# Fitting an antibody to an arginine-rich face of a nucleotidyltransferase

The surface this antibody covers, on a nucleotidyltransferase from Burkholderiales, brings together a helix near the N-terminus, a short helix and loop further along, and the C-terminal tail. Arginines are scattered across it, with a few hydrophobic side chains between them.

The target sequence: MRPSEALFRYRSQIREIALRHRVSSVRVFGSALHGDDTADSDLDLLEEPTAQTTLMDIGAIRFELKQLLGMEVDVLTPNSLPAAFWDQVARGDGRMSRAHPLRV

The starting antibody Fv: VH: QVQLVESGGGVVQPGRSLRLSCAASGFTFSDFNMHWVRQAPGKGLEWVAIIQRGRGNQYYADSVKGRFTISRDNSKNTLHLQMNSLRAEDTAIYYCARIGDVDEDEDLGFGLAVWGQGTTVTVSS VL: QSVLTQPPSVSEAPRQRVTISCSGSSSNTEDYQINWYQQFPGKAPKLLIYYNDERPSGVSDRFSGSKSGTSASLAISGLQSEDEAYYYCAAYDFPLDRSVFGGGTKLTVL

The predicted pose of the binder on its target:
């Protein structure tokens, strides 16, 4: 199953799993968002942490999503991504390039 | 501001060729998968082809496979559909389309939210 | 060979509510998320509903969607003459990387 197909089929379950682990939002980016992924691609998710979020929360999201989807899920936070990524997203045309992560 | 404009339609005899173009503006064309969808007179929508972003893969409907070729020129923000060995059943309005909308903060279920006005192809003897 | 089956036409009086059905033909369609498109004659389709029941910005809340199993519905409340159009349900077929459209339903406002 491609990550884009998993996102399409299980969007609400992905959202529910992420949000019950003390993050405030979940977004998708990368090839699954663009729809040019393959079965070997990872599902790339961006979690917005709260003041209470721990690495245990991130680990729990990754584990539960792997159990749900049967695939590897990259569960990232804003601080885990390089400045070059954020420079591209922060430009005024981020949505025009679809580099901007989209809410799940 | 986001706009897709098709051109190249016309009236041709069966067995001839046409090349359709779609000029894109208002978005980063190379970052998006692009689609052709057609609609025969008085009929429903039929998906024709996709080309993935960048130098991505192409996929075709069975009804056009081997006869039509989708391509893109990212330097000119242009999508193309080369239509060879045209048949009467290829008579339709041809739309180019793109998933998503630049104004939305969510994906749209891989929905085609941006469409051109269409260009008409008539294949008749 | 449409995977998604719609009635050819529906009609209803102004200010009433109408539903348009969209039925899947295989067990795989139970997992599909359904999009809906509105098309006026001579115009390109417009995305009306995505993920079964969500609306893009600018789409009136008179339009609503639902799905149960392999069956989806578009409901239009407070019918207006400007709602006369063709309505298509659709899903994305990931194995073939394509949109699959229903046959379309013509809505007539009596």
């Amino acid at each position: 199953m491609r990550p884009s197909e998993a996102l399409f089929r299980y969007r609400s379950q992905i959202r529910e799993i992420a949000l019950r682990h003390r993050v405030s939002s979940v977004r998708v980016f990368g090839s699954a968002l663009h729809g040019d992924d393959t079965a070997d691609s990872d599902l790339d998710l961006l979690e917005e942490p709260t003041a209470q979020t721990t690495l245990m929360d991130i680990g729990a999201i990754r584990f539960e999503l792997k159990q749900l989807l049967g695939m590897e899920v990259d569960v990232l936070t804003p601080n885990s991504l390089p400045a070059a990524f954020w420079d591209q997203v922060a430009r005024g045309d981020g949505r025009m390039s679809r580099a901007h992560p989209l809410r799940v | 501001q986001v706009q897709l404009v098709e051109s190249g339609g016309g009236v041709v005899q069966p067995g001839r060729s046409l090349r359709l173009s779609c000029a894109a503006s208002g978005f980063t064309f190379s970052d998006f998968n692009m689609h052709w969808v057609r609609q025969a007179p008085g009929k429903g929508l039929e998906w024709v082809a996709i080309i993935q972003r960048g130098r991505g893969n192409q996929y075709y409907a069975d009804s056009v496979k081997g006869r039509f070729t989708i391509s893109r020129d990212n330097s000119k923000n242009t999508l193309h559909l080369q239509m060879n060995s045209l048949r009467a059943e290829d008579t339709a309005i041809y739309y180019c389309a793109r998933i998503g909308d630049v104004d939305e903060d969510e994906d749209l279920g891989f929905g085609l939210a941006v469409w051109g006005q269409g260009t008409t192809v008539t294949v008749s003897s | 060979q449409s995977v998604l089956t719609q009635p050819p036409s529906v009609s209803e009086a102004p200010r009433q509510r109408v539903t348009i059905s969209c039925s899947g033909s295989s067990s795989n369609t139970e997992d599909y998320q359904i999009n809906w498109y509105q098309q006026f004659p001579g115009k390109a389709p417009k995305l009306l509903i995505y993920y079964n029941d969500e609306r893009p910005s600018g789409v009136s809340d008179r339009f609503s969607g639902s799905k149960s199993g392999t069956s989806a519905s578009l409901a239009i409340s407070g019918l207006q003459s400007e709602d006369e159009a063709y309505y298509y349900c659709a899903a994305y077929d990931f194995p073939l990387d394509r949109s699959v459209f229903g046959g379309g339903t013509k809505l007539t406002v009596l």

All structures and outcomes here are computed predictions, and real binding may differ. Antibody residues are labelled heavy or light and numbered sequentially along each chain.

## 1. Light Asp97 to Leu

Would you expect light Asp97 to Leu to help the antibody engage the target? No, it is predicted to hinder engagement badly.

In the starting design, this CDR-L3 aspartate forms a salt bridge with target Arg2. Leucine is similar in size but uncharged, and the model finds no reliable placement for the mutant. That suggests the charge pair helps anchor the antibody.

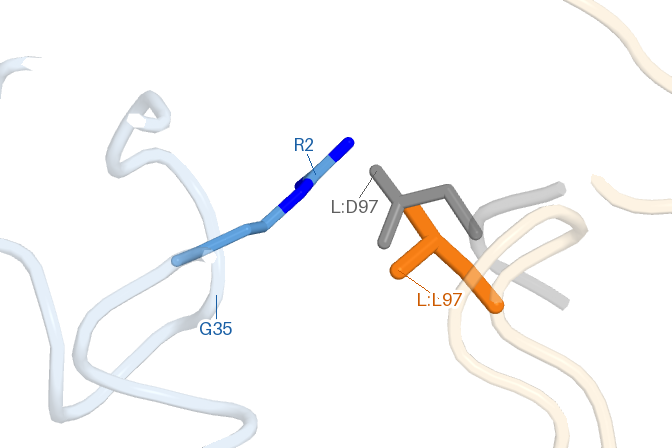
Light Asp97 to Leu near target Arg2 and Gly35, with the old side chain gray, the new one orange and target residues blue. In every panel, a dashed line is a polar contact in that particular model; the discussion ignores those that don't recur across predictions.

## 2. Heavy Asp103 to Asn, light Gln33 to Leu

If we introduce heavy Asp103 to Asn and light Gln33 to Leu, should the binder improve? No, expect a steep decline.

Heavy Asp103 has no consistent target contact. Light Gln33 rests on target Phe8 and hydrogen bonds to the backbone of Arg9, which a leucine side chain cannot do. The mutant's binding mode is uncertain, and we can't tell which mutation is responsible.

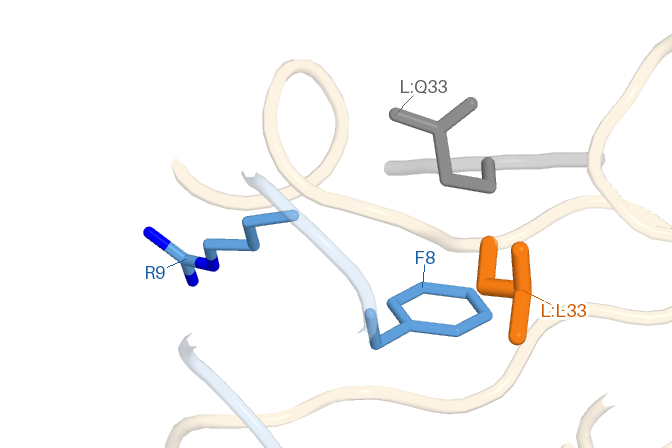
Light Gln33 to Leu, overlaid on the earlier design's pose, with target Phe8 and Arg9.

## 3. Heavy Gly100 to Asp, heavy Asp107 to Val

Do heavy Gly100 to Asp and heavy Asp107 to Val make a stronger or weaker binder? Much weaker, the model predicts.

Both sit in CDR-H3, where Gly100 grazes target Arg98 and Asp107 pairs with target Arg11. Valine gives up that salt bridge, while replacing glycine could crowd or stiffen the loop. With no dependable structure for the mutant, either explanation is possible.

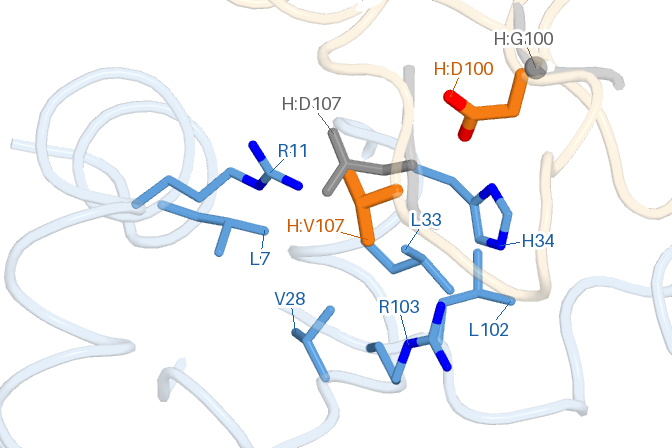
Heavy Asp107 to Val and Gly100 to Asp, with target residues including Arg11, Leu33 and His34.

## 4. Heavy Asp107 to Tyr, light Asn28 to Asp

Is a design with heavy Asp107 to Tyr and light Asn28 to Asp expected to keep, gain or lose binding? It is likely to lose binding.

The tyrosine trades the salt bridge to target Arg11 for packing against Phe8 and Leu33. Light Tyr51 gains a hydrogen bond to the target's Phe8 backbone, but heavy Thr28 and Asp31 lose their contacts in the target's Met96–Ser97 stretch. Light position 28 makes no lasting contact in either form. The starting antibody remains the best design so far.

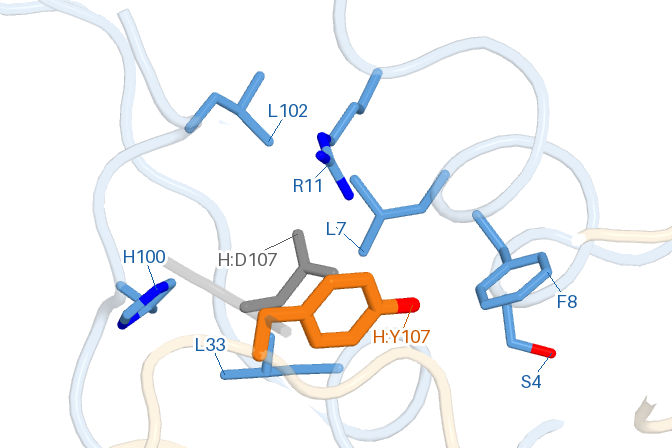
Heavy Asp107 to Tyr, with target residues including Phe8, Arg11 and Leu33.

## 5. Heavy Asp107 to Tyr

How does heavy Asp107 to Tyr alone bind compared with the best design so far? It is predicted to bind more tightly, and we carry it forward.

This time the ring settles among target Leu7, Val28, Leu33 and Leu102, and the residue hydrogen bonds to the backbones of Ala32 and Arg103. Heavy Glu106 also gains a salt bridge to target Arg103. Filling this hydrophobic pocket seems to outweigh losing the Arg11 pairing and the same Met96–Ser97 contacts. The comparison implicates light Asp28 in the previous decline, though no direct contact explains it.

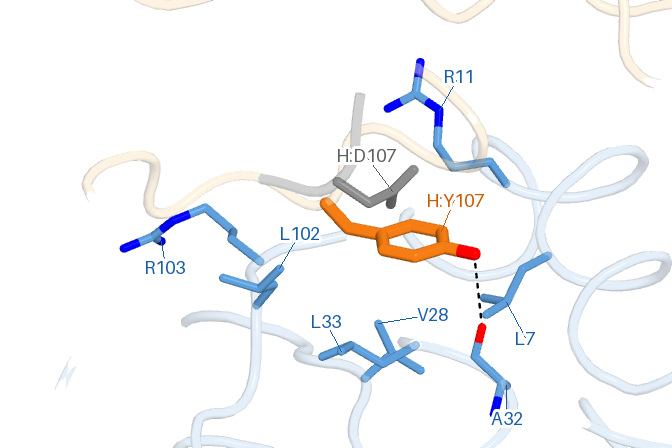
Heavy Asp107 to Tyr, with target residues including Leu7, Val28, Ala32, Leu33 and Leu102.

## 6. Heavy Ile99 to Pro, light Tyr51 to Leu

Would heavy Ile99 to Pro and light Tyr51 to Leu help engagement? No, they should hinder it severely.

Heavy Ile99 lies against target His34, and light Tyr51, in CDR-L2, against target Phe8 and Arg11. Proline constrains the backbone, and leucine lacks the flat ring that suits aromatic and arginine neighbours. Either could matter, but the model cannot place this design with confidence.

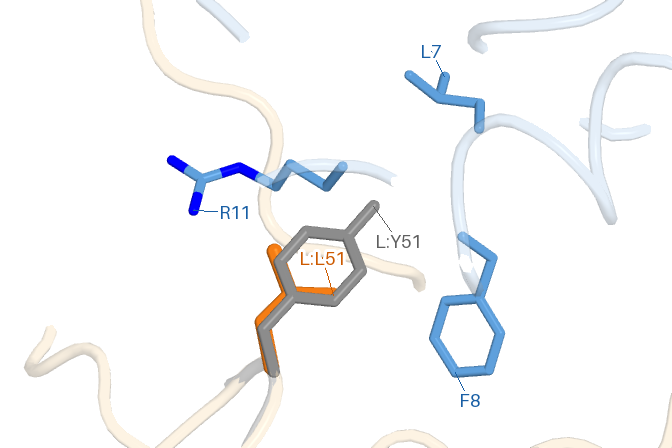
Light Tyr51 to Leu, with target Leu7, Phe8 and Arg11.

## 7. Heavy Phe32 to Glu, heavy Val102 to Glu

If we introduce heavy Phe32 to Glu and heavy Val102 to Glu, should the binder improve? Yes, improvement is expected, and both mutations stay.

In the best design so far, these hydrophobic residues in CDR-H1 and CDR-H3 only brush the target. Both glutamates pack against target Arg98, and Glu32 forms a salt bridge with it. The antibody's own heavy Arg98 now lies near that arginine too, so the acids may help offset the repulsion. How much each contributes is unresolved.

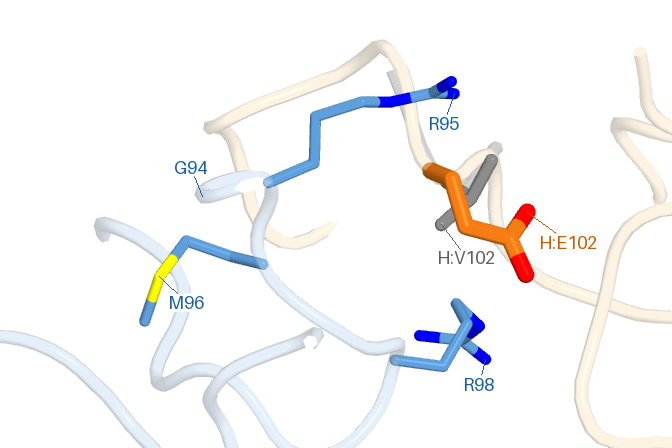
Heavy Val102 to Glu, with target Gly94, Arg95, Met96 and Arg98.

## 8. Heavy Ile99 to Ser, heavy Asp105 to Met

Would heavy Ile99 to Ser with heavy Asp105 to Met give a stronger or weaker binder? Far weaker, by prediction.

The small serine loses isoleucine's packing on target His34 and its backbone hydrogen bond involving target Arg98. Methionine keeps the backbone pairing with target Arg103 and reaches His100, but sacrifices the salt bridge to Arg27. Either loss in CDR-H3 could drive the decline.

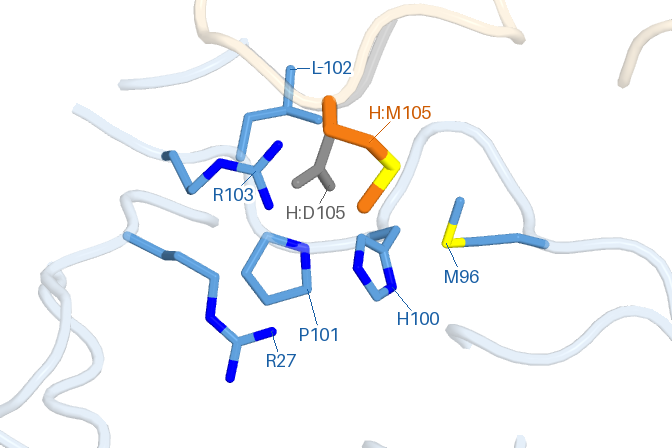
Heavy Asp105 to Met, with target residues including Arg27, His100 and Arg103.

## 9. Light Phe94 to Arg

Should light Phe94 to Arg keep, gain or lose binding? It is likely to lose a great deal.

This CDR-L3 phenylalanine covers Ser4, Glu5 and Phe8 on the target's first helix. Arginine touches only Glu5, without a salt bridge. The likely costs are lost hydrophobic packing and a positive charge added to an already arginine-rich neighbourhood.

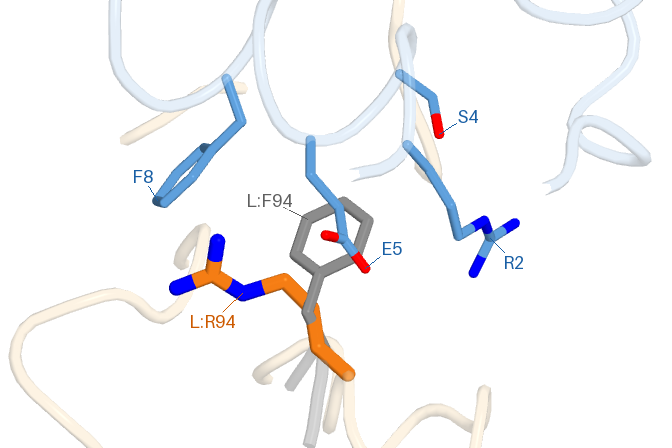
Light Phe94 to Arg, with target Arg2, Ser4, Glu5 and Phe8.

## 10. Heavy Arg53 to Asp, light Phe94 to Tyr

How does a design with heavy Arg53 to Asp and light Phe94 to Tyr compare with the best design so far? Its predicted binding is much weaker.

Heavy Arg53, in CDR-H2, packs on target His34 and forms a salt bridge with Asp36. Its replacement puts negative charge beside Asp36 and pairs with target Arg98, which heavy Glu32 lets go. Light Tyr94 keeps phenylalanine's contacts, so the charge reversal is the likelier cause, though it is not tested alone.

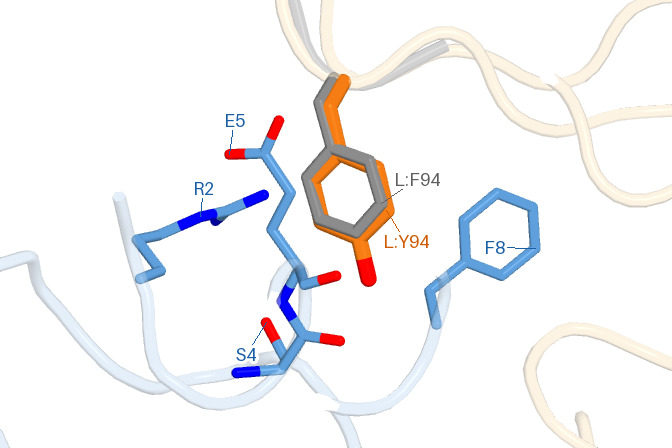
Light Phe94 to Tyr, with target Arg2, Ser4, Glu5 and Phe8.

## 11. Light Gln33 to Glu, light Phe94 to Ile

Would you expect light Gln33 to Glu and light Phe94 to Ile to help engagement? Yes, they should help, and both join the best design so far.

Glutamate rests on target Phe8 as glutamine did. Isoleucine preserves the packing on target Ser4, Glu5 and Phe8, and adds packing and a backbone hydrogen bond with Arg2. In CDR-L2, light Asn52 now reaches target Phe8, while light Asp53 and Glu54 gain salt bridges to target Arg11 and Arg15, respectively. The pair appears to seat the light chain better along the helix.

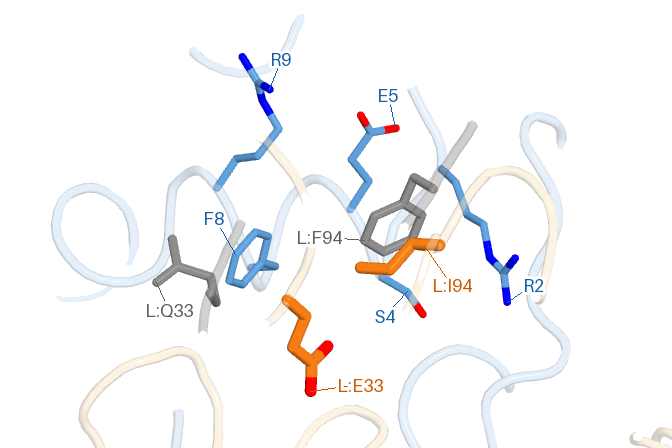
Light Phe94 to Ile and Gln33 to Glu, with target Arg2, Ser4, Glu5, Phe8 and Arg9.

## 12. Heavy Glu102 to Asp

If we introduce heavy Glu102 to Asp, should the binder improve? No, expect a decline.

Glutamate packs against target Arg98, whereas aspartate, one methylene shorter, only skims Arg95 and Arg98. Heavy Ile99 regains a backbone hydrogen bond with target Arg98, but that does not seem to compensate. Since the charge is unchanged, side-chain length probably matters here.

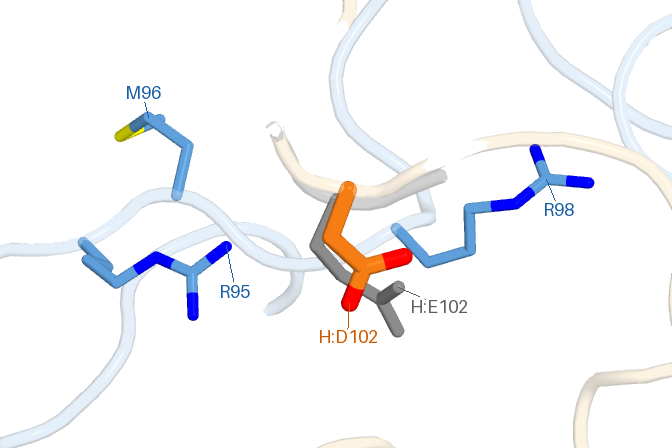
Heavy Glu102 to Asp, with target Arg95, Met96 and Arg98.

## 13. Light Tyr32 to Phe, light Ser99 to Met

Do light Tyr32 to Phe and light Ser99 to Met make a stronger or weaker binder? Neither: predicted binding is comparable, and the pair is not kept.

Either ring at light position 32 makes only glancing contact with target Phe8. Neither serine nor methionine at light position 99 holds a contact, so the interface has little to gain or lose.

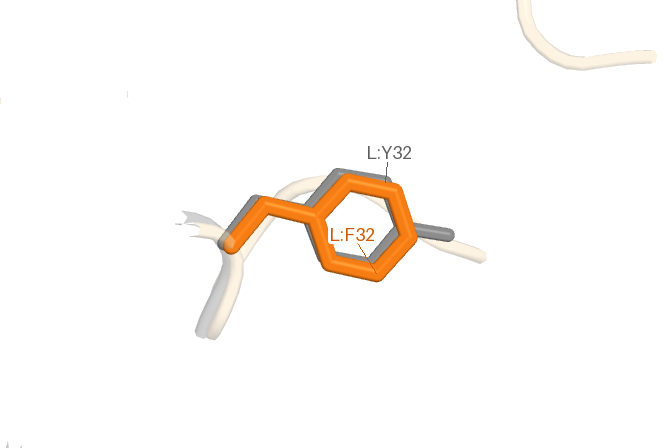
Light Tyr32 to Phe, with no target residue near enough to draw.

## 14. Light Tyr32 to Phe

Is light Tyr32 to Phe alone expected to keep, gain or lose binding? It is likely to keep it.

The ring again just grazes target Phe8, and light Glu54 loses its packing on target Arg11 at no evident cost. The hydroxyl appears dispensable, but removing it brings no clear benefit, so tyrosine stays.

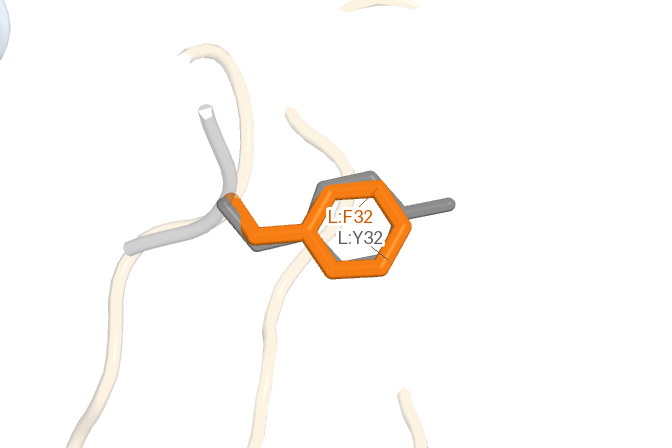
Light Tyr32 to Phe, shown without target residues because none is close enough.

## 15. Heavy Glu102 to Asp, heavy Phe110 to Tyr

How does heavy Glu102 to Asp with heavy Phe110 to Tyr compare with the best design so far? It is predicted to bind far more weakly.

Here the aspartate packs on target Arg98 and forms a salt bridge with Arg91. The ring at heavy position 110 stays on target Gly35 but moves from Ser4 to Phe8. Heavy Tyr107 loses its packing on target Ala32, and light Asn52 and Asp53 lose target Phe8 and Arg11. The drop exceeds that for Asp102 alone, suggesting that the added hydroxyl unsettles the fit.

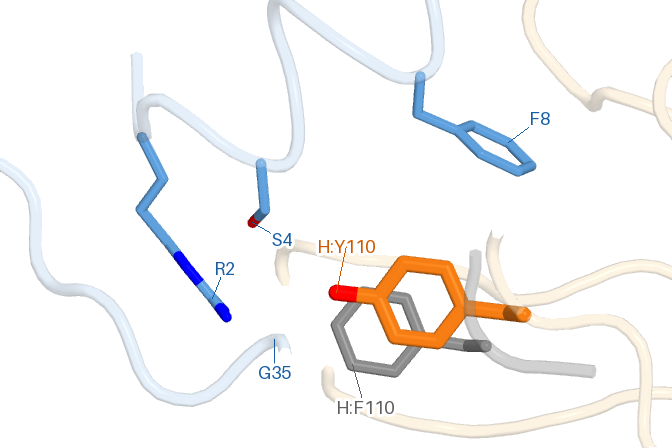
Heavy Phe110 to Tyr, with target Arg2, Ser4, Phe8 and Gly35.

## What this target wants

Design 11 is the best overall, with a confidently modelled interface and far better predicted binding than the start. It carries heavy Phe32 to Glu, Val102 to Glu and Asp107 to Tyr, plus light Gln33 to Glu and Phe94 to Ile.

Its sequence: VH: QVQLVESGGGVVQPGRSLRLSCAASGFTFSDENMHWVRQAPGKGLEWVAIIQRGRGNQYYADSVKGRFTISRDNSKNTLHLQMNSLRAEDTAIYYCARIGDEDEDEYLGFGLAVWGQGTTVTVSS VL: QSVLTQPPSVSEAPRQRVTISCSGSSSNTEDYEINWYQQFPGKAPKLLIYYNDERPSGVSDRFSGSKSGTSASLAISGLQSEDEAYYYCAAYDIPLDRSVFGGGTKLTVL

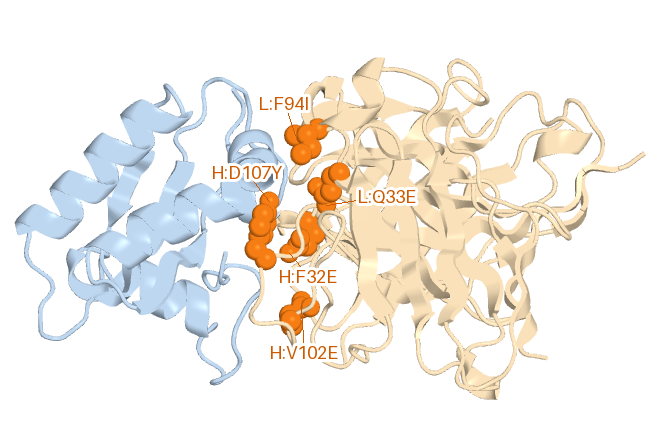
The final complex, with the target pale blue, the antibody pale orange and the mutated side chains as orange spheres.

The predictions favor hydrophobic anchors surrounded by acids. Heavy position 107 does best with a tyrosine in the pocket formed by target Leu7, Val28, Leu33 and Leu102. Light position 94 suits a nonpolar side chain, such as isoleucine, over the target's first helix. Heavy Ile99, heavy Phe110 and light Tyr51 look worth keeping, although each is changed only alongside another mutation.

Around these anchors, the favored acids meet target arginines: light Asp97 at Arg2, light Asp53 and Glu54 at Arg11 and Arg15, heavy Asp105 at Arg27 and Arg103, and heavy Glu32 and Glu102 at Arg98. Target Asp36 is the exception, and pairs with heavy Arg53.

The predictions argue against removing the charge at light position 97, putting arginine at light position 94 or shortening heavy Glu102. They also caution against adding acids indiscriminately, whether opposite target Asp36 or away from the interface at light position 28.